The starting design is a nanobody that sets all three CDRs against a nickel transporter from Methanosarcina, mostly along the target's loops. Every structure and binding outcome here comes from prediction, and none has been measured.

Target sequence: MMQKASQKEAFSPFFPEDLPDIVRGHEIWIEHSMQNVSPGDPVACVLCFGHNMKSDKAVQVKKVSPAIFSALGENRTVEVSTAEDHLLMQFIPTFAGYHTIGVEYDGGILNLPHPGLEGPKYYQQYTKTILPVCQVRNCQVEWIYQTISDLIVGHELEIIPLGYRRYKVGEHILLKILYDGHGLPEATVYGIHSGNQEKPLERTTDQKGMVEFELEKDGKWMFKVGHRDPEKGVKGLYDKKVMTATFTIMNVGE

Starting nanobody: QLQLQESGPGLVKPSETLSLTCTVSGGSIKILGYALGWIRQPPGKGLEWIGHIFYRGFTFYNPSLENRVTISVDTSKNQFSLKLSSVTAADTAVYYCARILVIGVDERSFDVRGQGTLVTVSS

The two are predicted to dock like this:
Amino acid sequence: MMQKASQKEAFSPFFPEDLPDIVRGHEIWIEHSMQNVSPGDPVACVLCFGHNMKSDKAVQVKKVSPAIFSALGENRTVEVSTAEDHLLMQFIPTFAGYHTIGVEYDGGILNLPHPGLEGPKYYQQYTKTILPVCQVRNCQVEWIYQTISDLIVGHELEIIPLGYRRYKVGEHILLKILYDGHGLPEATVYGIHSGNQEKPLERTTDQKGMVEFELEKDGKWMFKVGHRDPEKGVKGLYDKKVMTATFTIMNVGE
Amino acid sequence: QLQLQESGPGLVKPSETLSLTCTVSGGSIKILGYALGWIRQPPGKGLEWIGHIFYRGFTFYNPSLENRVTISVDTSKNQFSLKLSSVTAADTAVYYCARILVIGVDERSFDVRGQGTLVTVSS
Repeated sequence: MMQKASQKEAFSPFFPEDLPDIVRGHEIWIEHSMQNVSPGDPVACVLCFGHNMKSDKAVQVKKVSPAIFSALGENRTVEVSTAEDHLLMQFIPTFAGYHTIGVEYDGGILNLPHPGLEGPKYYQQYTKTILPVCQVRNCQVEWIYQTISDLIVGHELEIIPLGYRRYKVGEHILLKILYDGHGLPEATVYGIHSGNQEKPLERTTDQKGMVEFELEKDGKWMFKVGHRDPEKGVKGLYDKKVMTATFTIMNVGE
Repeated sequence: QLQLQESGPGLVKPSETLSLTCTVSGGSIKILGYALGWIRQPPGKGLEWIGHIFYRGFTFYNPSLENRVTISVDTSKNQFSLKLSSVTAADTAVYYCARILVIGVDERSFDVRGQGTLVTVSS
């Protein structure tokens, strides 16, 4: 069963068709197709909602909180609009360097009378991607290499790509998983390639919250982790939080 | 323009708790992408990171101090604070509050810093 990360304790032998998508294992992620971006260039990214890079529908704009982060400049908001099956996120960078595009999604409180899903739960999701912005259209690797890409933005569940760069097939991506800003040990992390969504790679974080994947195919990858916390319940509202975080890279090269 | 101002007693007796507040003006502390923290400089020595907090309550402390340090945030007052318990003469230093960029595993960059306040631990 390919979609089991966020439903490890679900005991139905079939996916119930009447459950909300976020309970069935839908998550948000960011995609774009831009190759070279310079200051002043309009940037367009899509916020997808679906499973393992199979996009399904747009989430509601009012439930998302997008932002742009960088170690070299002030954080700023991004313009969001609804397209047919995704949200469109647009901004114009004013300086070169790595930009982290992040989104928080409020999946809402759901109380489902289904075995293994009893009690109200608050579903929250997070996603990030990194956009290199180069002073010239053909990015100078040395210049980007000197800018900071692994900024911790403070999402409740956060994937940090350590030593981020333009990856080639066969290289390894090193990730640190943070929960409440601390390394999350023994967490299951999935690596999904857009061209092989049925066979996610699976790895477990070490005692410092670290995990590593070999990028066996070129193109787009998503990394996904889930976490459930019964100690973050709010009396009268929900019993626990159910969280999912993703991180995407768009351009692993040959 | 964001400004940070330390306040608190300049003299603390040994074994007592050092308590400082940072008041932030010119911008809200309720912002992702930055942490809020404390650093100090003992006489004749370099800067020492004490700890930091993200505004949602995630705290990080220097391991050498973690058993004695509490950092908290009060978003309604646009303030954050430091408590350092069981102080000794070794805790005499100029204390600074700061807005911090947290990078990777353990790198920290101090983006905006207060003017500092001297705290002397003495009988």

Numbering runs sequentially along each chain, without an antibody scheme. Binder G33, V102 and G104 form backbone hydrogen bonds with target V153, I152 and D150, respectively. Hydrophobic side chains surround this pairing, including binder F54 against target I152 and G154, and binder L101 against target A71 and L151. Binder R56 and R99 add salt bridges to target E104 and E74. Each mutant is compared with the baseline, the best design up to that point.

## G33→Y

G33→Y in CDR1 is predicted to impair binding severely. The glycine pairs its backbone with target V153, and with tyrosine the nanobody has no reliable placement. So close an approach probably leaves no room for a ring.

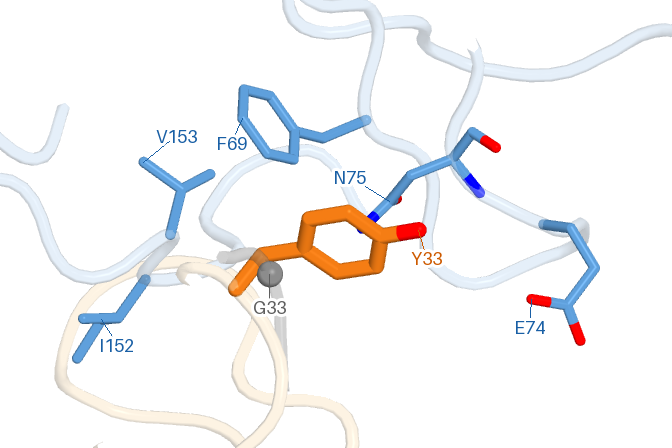
G33→Y overlaid on the baseline pose near target F69, I152 and V153, with the old side chain gray, the new one orange and target residues blue. Only one of the repeated predictions is pictured each time, with dashes for its possible hydrogen bonds; the description keeps to bonds found in a majority of the models.

## G104→H

The calculation strongly disfavors G104→H in CDR3. Glycine bonds to the backbone of target D150, whereas the mutant finds no convincing pose. Histidine may crowd the target or resist a loop shape that glycine adopts easily.

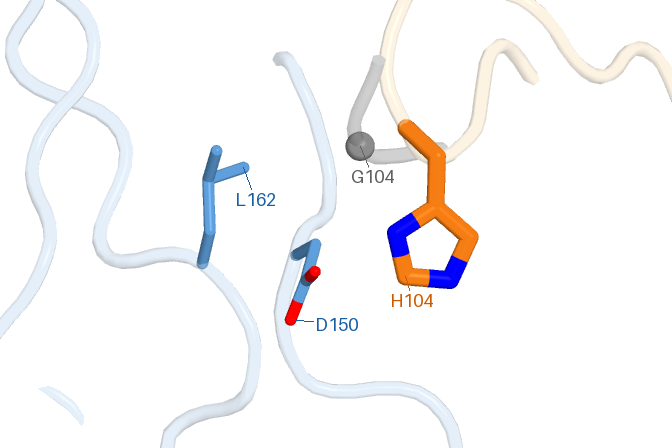
G104→H with target D150 and L162.

## F58→R

F58→R in CDR2 is expected to hurt badly. The ring lies against target E156 and D180, so arginine might seem a natural partner, yet the docking becomes uncertain. This patch may need a flat packing surface more than an opposite charge.

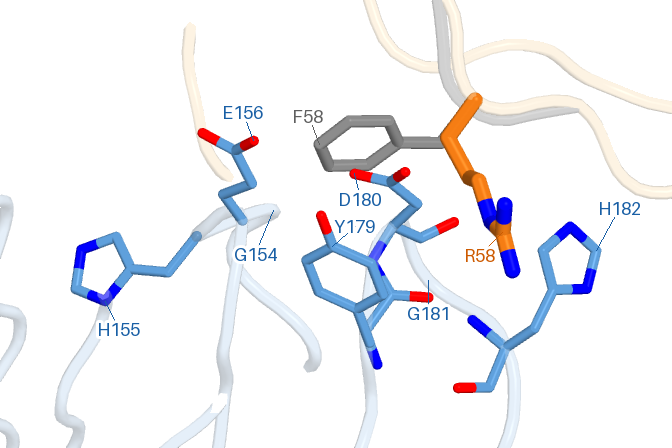
F58→R overlaid on the baseline pose near target E156 and D180.

## L32→F

L32→F in CDR1 is heavily disfavored. Leucine nestles among target F69, E104 and G154 while its backbone bonds to target N75. Phenylalanine yields no dependable complex, perhaps because it is too bulky for that niche.

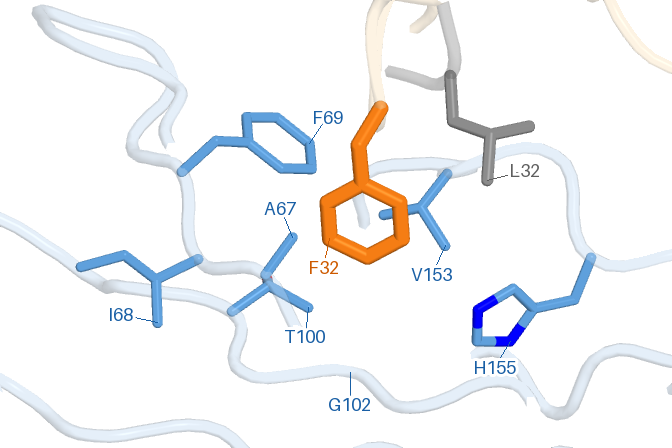
L32→F with target residues including F69, V153 and H155.

## F60→N

F60→N in CDR2 is predicted to improve binding greatly, and it enters the baseline. Phenylalanine rests on target G181 and H182, while asparagine hydrogen-bonds to the G181 backbone. A small polar group seems to suit this loop better. Elsewhere, binder F54 gains contact with target V153, and binder V105 with target K176.

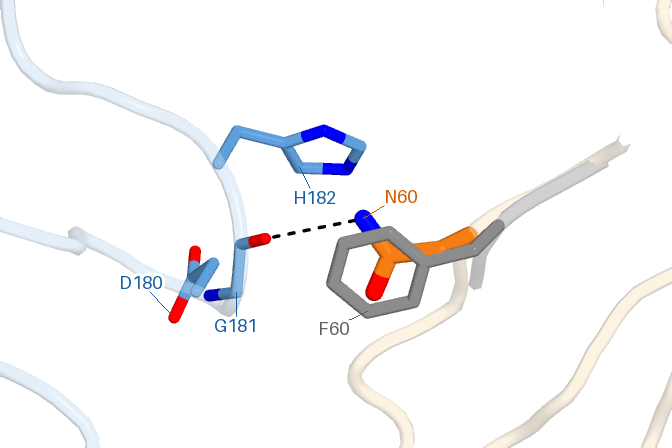
F60→N with target D180, G181 and H182.

## I103→L

I103→L in CDR3 is expected to help and is carried forward. Leucine keeps the contact with target I148 and also reaches L151. Binder V105 loses its packing against target K176, but new backbone hydrogen bonds join binder G104 to target D150 and K176, and V105 to D150. Moving the side-chain branch outward may let the loop settle more snugly.

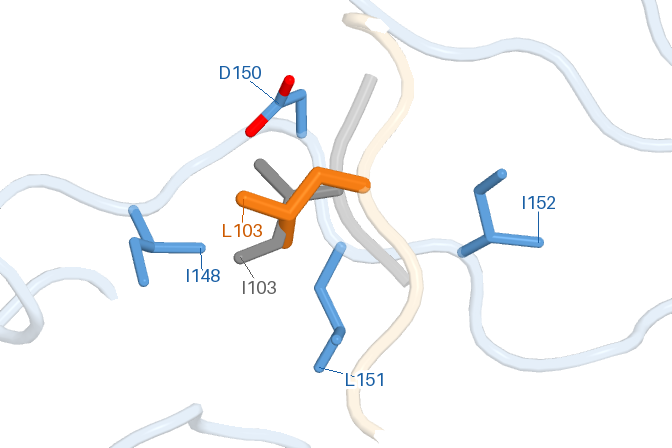
I103→L with target I148, D150, L151 and I152.

## V102→F

A large loss of binding is predicted for V102→F in CDR3. Valine both touches target I152 and pairs with its backbone, while the mutant cannot be placed with confidence. The larger ring plausibly holds the two backbones apart.

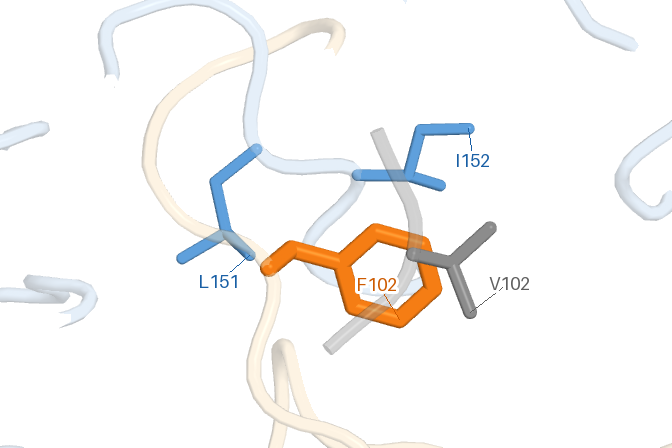
V102→F overlaid on the baseline pose near target L151 and I152.

## S109→R

The calculation favors S109→R in CDR3, which joins the baseline. Serine has no lasting contact with the target, but arginine reaches target I148. No salt bridge appears, so the benefit probably comes from packing by the long side chain.

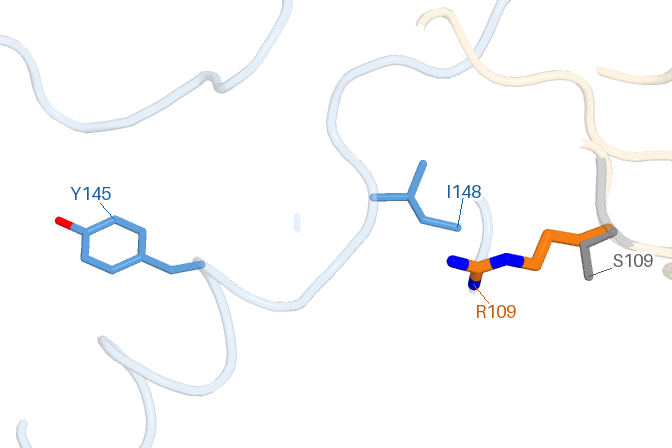
S109→R with target Y145 and I148.

## R56→Y

R56→Y in CDR2 is expected to hurt greatly. Tyrosine cannot reproduce the salt bridge to target E104, and no well-defined pose remains. The charge pair looks like an important anchor.

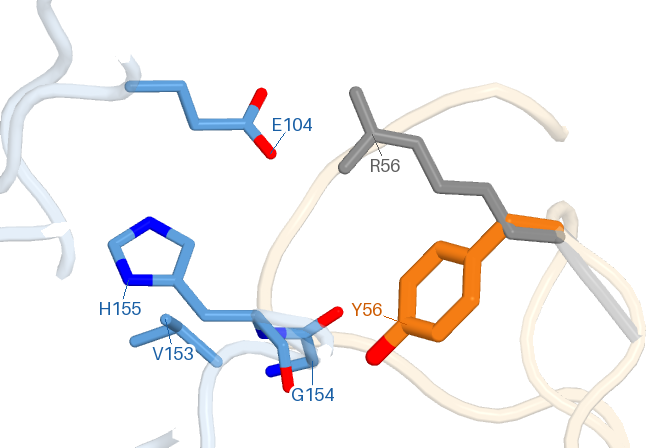
R56→Y overlaid on the baseline pose near target E104 and H155.

## L32→F on the current baseline

L32→F, now alongside binder N60, L103 and R109, is again predicted to impair binding, though less severely. This time the complex holds, with the ring against target F69 and E104, but the G154 contact and the N75 hydrogen bond are gone. Binder F58 also shifts from target E156 to G154 and G181. The added bulk seems to disturb the fit beyond its own site.

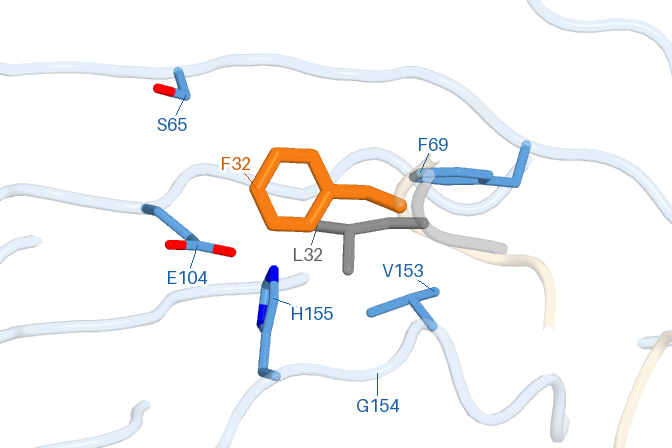
L32→F with target F69, E104 and G154.

## T59→Q

T59→Q in CDR2 is strongly disfavored by the calculation. In the baseline, the threonine backbone hydrogen-bonds to target H182, whereas glutamine makes no persistent contact. Binder L32 also loses target G154. New contacts from binder F58 to target G154 and G181, and from binder N60 to the target D180 backbone, do not compensate. Threonine may help by holding the local backbone in shape.

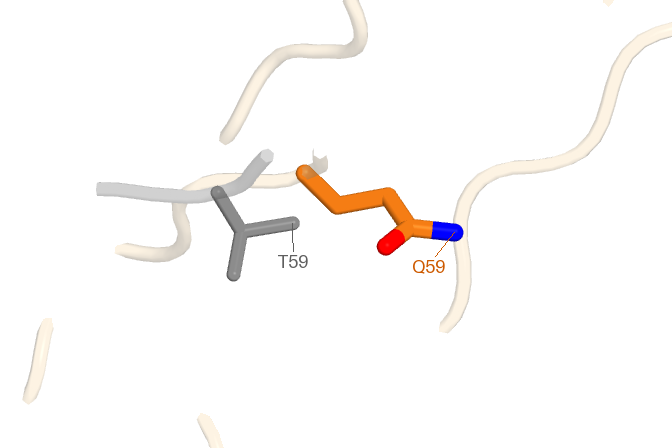
T59→Q, with no target residue near enough to draw.

## D106→Y

D106→Y in CDR3 is expected to hurt. Aspartate forms a salt bridge with target K176 in the baseline, and tyrosine finds no stable partner. The hydrogen bonds from binder G104 to target K176 and binder V105 to target D150 also vanish, suggesting that the charge pair steadies this stretch of loop.

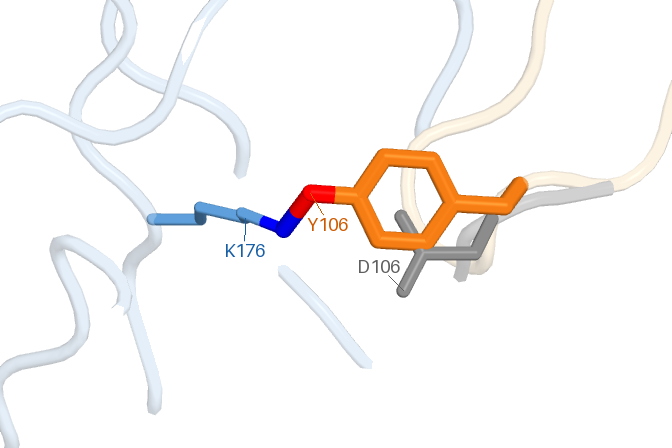
D106→Y with target K176.

## R99→D

R99→D in CDR3 is predicted to impair binding sharply. The salt bridge to target E74 disappears, and CDR1 loosens too: binder L32 leaves target F69 and G154, and binder G33 loses its bond to target V153. Repulsion between the aspartate and E74 may shift the nanobody.

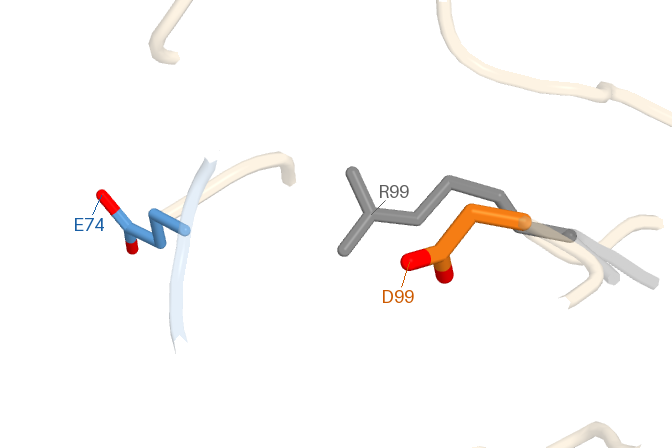
R99→D with target E74.

## L103→R

L103→R in CDR3 leaves predicted binding about the same, so leucine stays. Arginine retains target I148 and trades the L151 contact for packing and a salt bridge with target D150. The gain and loss appear to cancel.

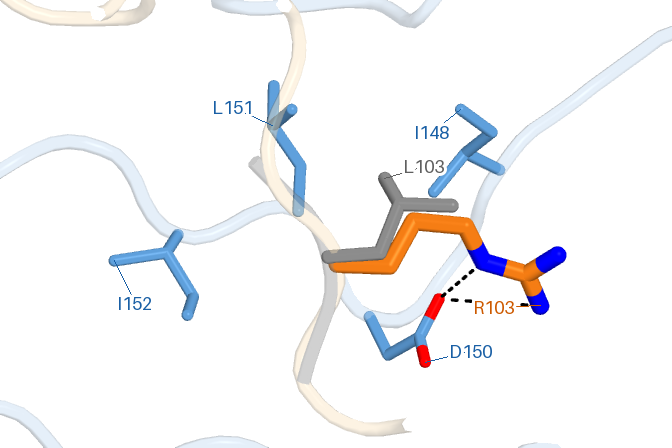
L103→R with target I148, D150 and L151.

## V102→N

The calculation heavily disfavors V102→N in CDR3. Valine's packing and backbone pairing with target I152 give way to an uncertain pose. Asparagine is close to valine in size but polar, so together with the phenylalanine replacement it suggests a need for a side chain both compact and hydrophobic.

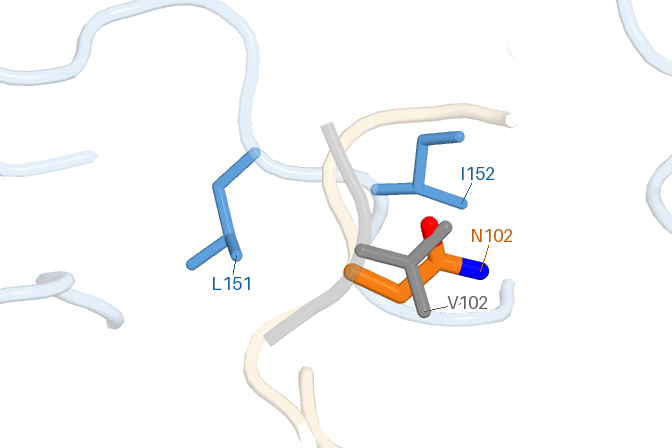
V102→N overlaid on the baseline pose near target L151 and I152.

## L103→E

L103→E in CDR3 is expected to hurt severely. Glutamate still touches target I148, but loses L151 and brings a negative charge close to target D150. Binder G104 also loses its bond to target K176. Since arginine gives up L151 at no clear cost, charge repulsion is the likelier cause.

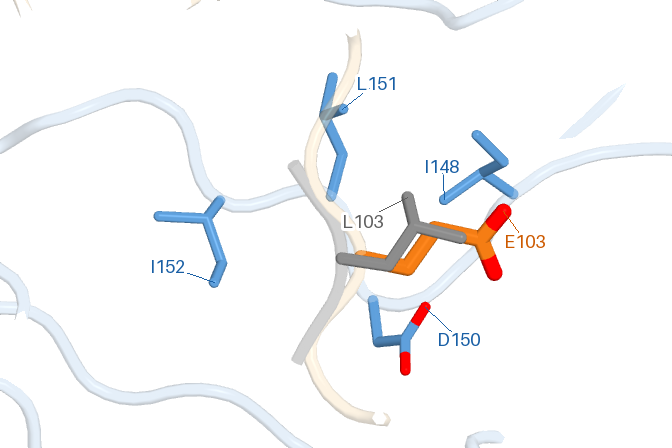
L103→E with target I148, D150 and L151.

## The resulting design and what the target wants

The best design overall carries F60→N/I103→L/S109→R. It is predicted to bind far better than the start, with a confidently modelled interface.

Final nanobody: QLQLQESGPGLVKPSETLSLTCTVSGGSIKILGYALGWIRQPPGKGLEWIGHIFYRGFTNYNPSLENRVTISVDTSKNQFSLKLSSVTAADTAVYYCARILVLGVDERRFDVRGQGTLVTVSS

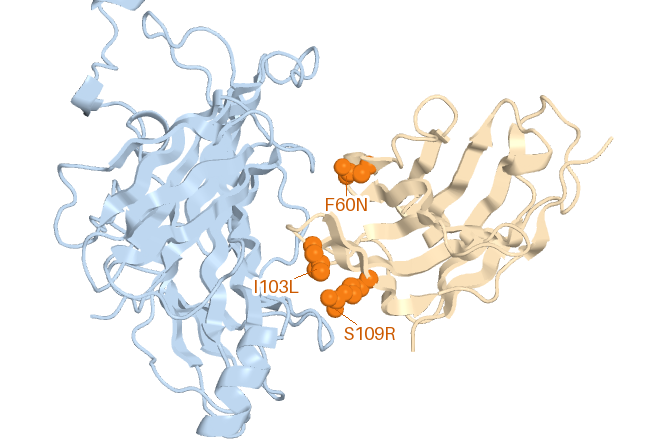
The whole final complex, with the target pale blue, the binder pale orange and side chains that differ from the start as orange spheres.

The predictions favor a binder that pairs its backbone with the target loop from D150 to V153, using glycine at binder positions 33 and 104 and a compact, hydrophobic valine at 102. Around that core, they favor binder L32 and F58 for packing, T59 and a small polar N60 beside target G181 and H182, and a long side chain such as R109 to reach target I148. Binder position 103 does about equally well with leucine or arginine. Binder R56, R99 and D106 supply the charges that match target E104, E74 and K176.

The calculations argue against added bulk at binder positions 32, 33, 102 and 104, a polar residue at 102, arginine at 58, glutamine at 59, an acid facing target D150, and the loss of any of those salt bridges.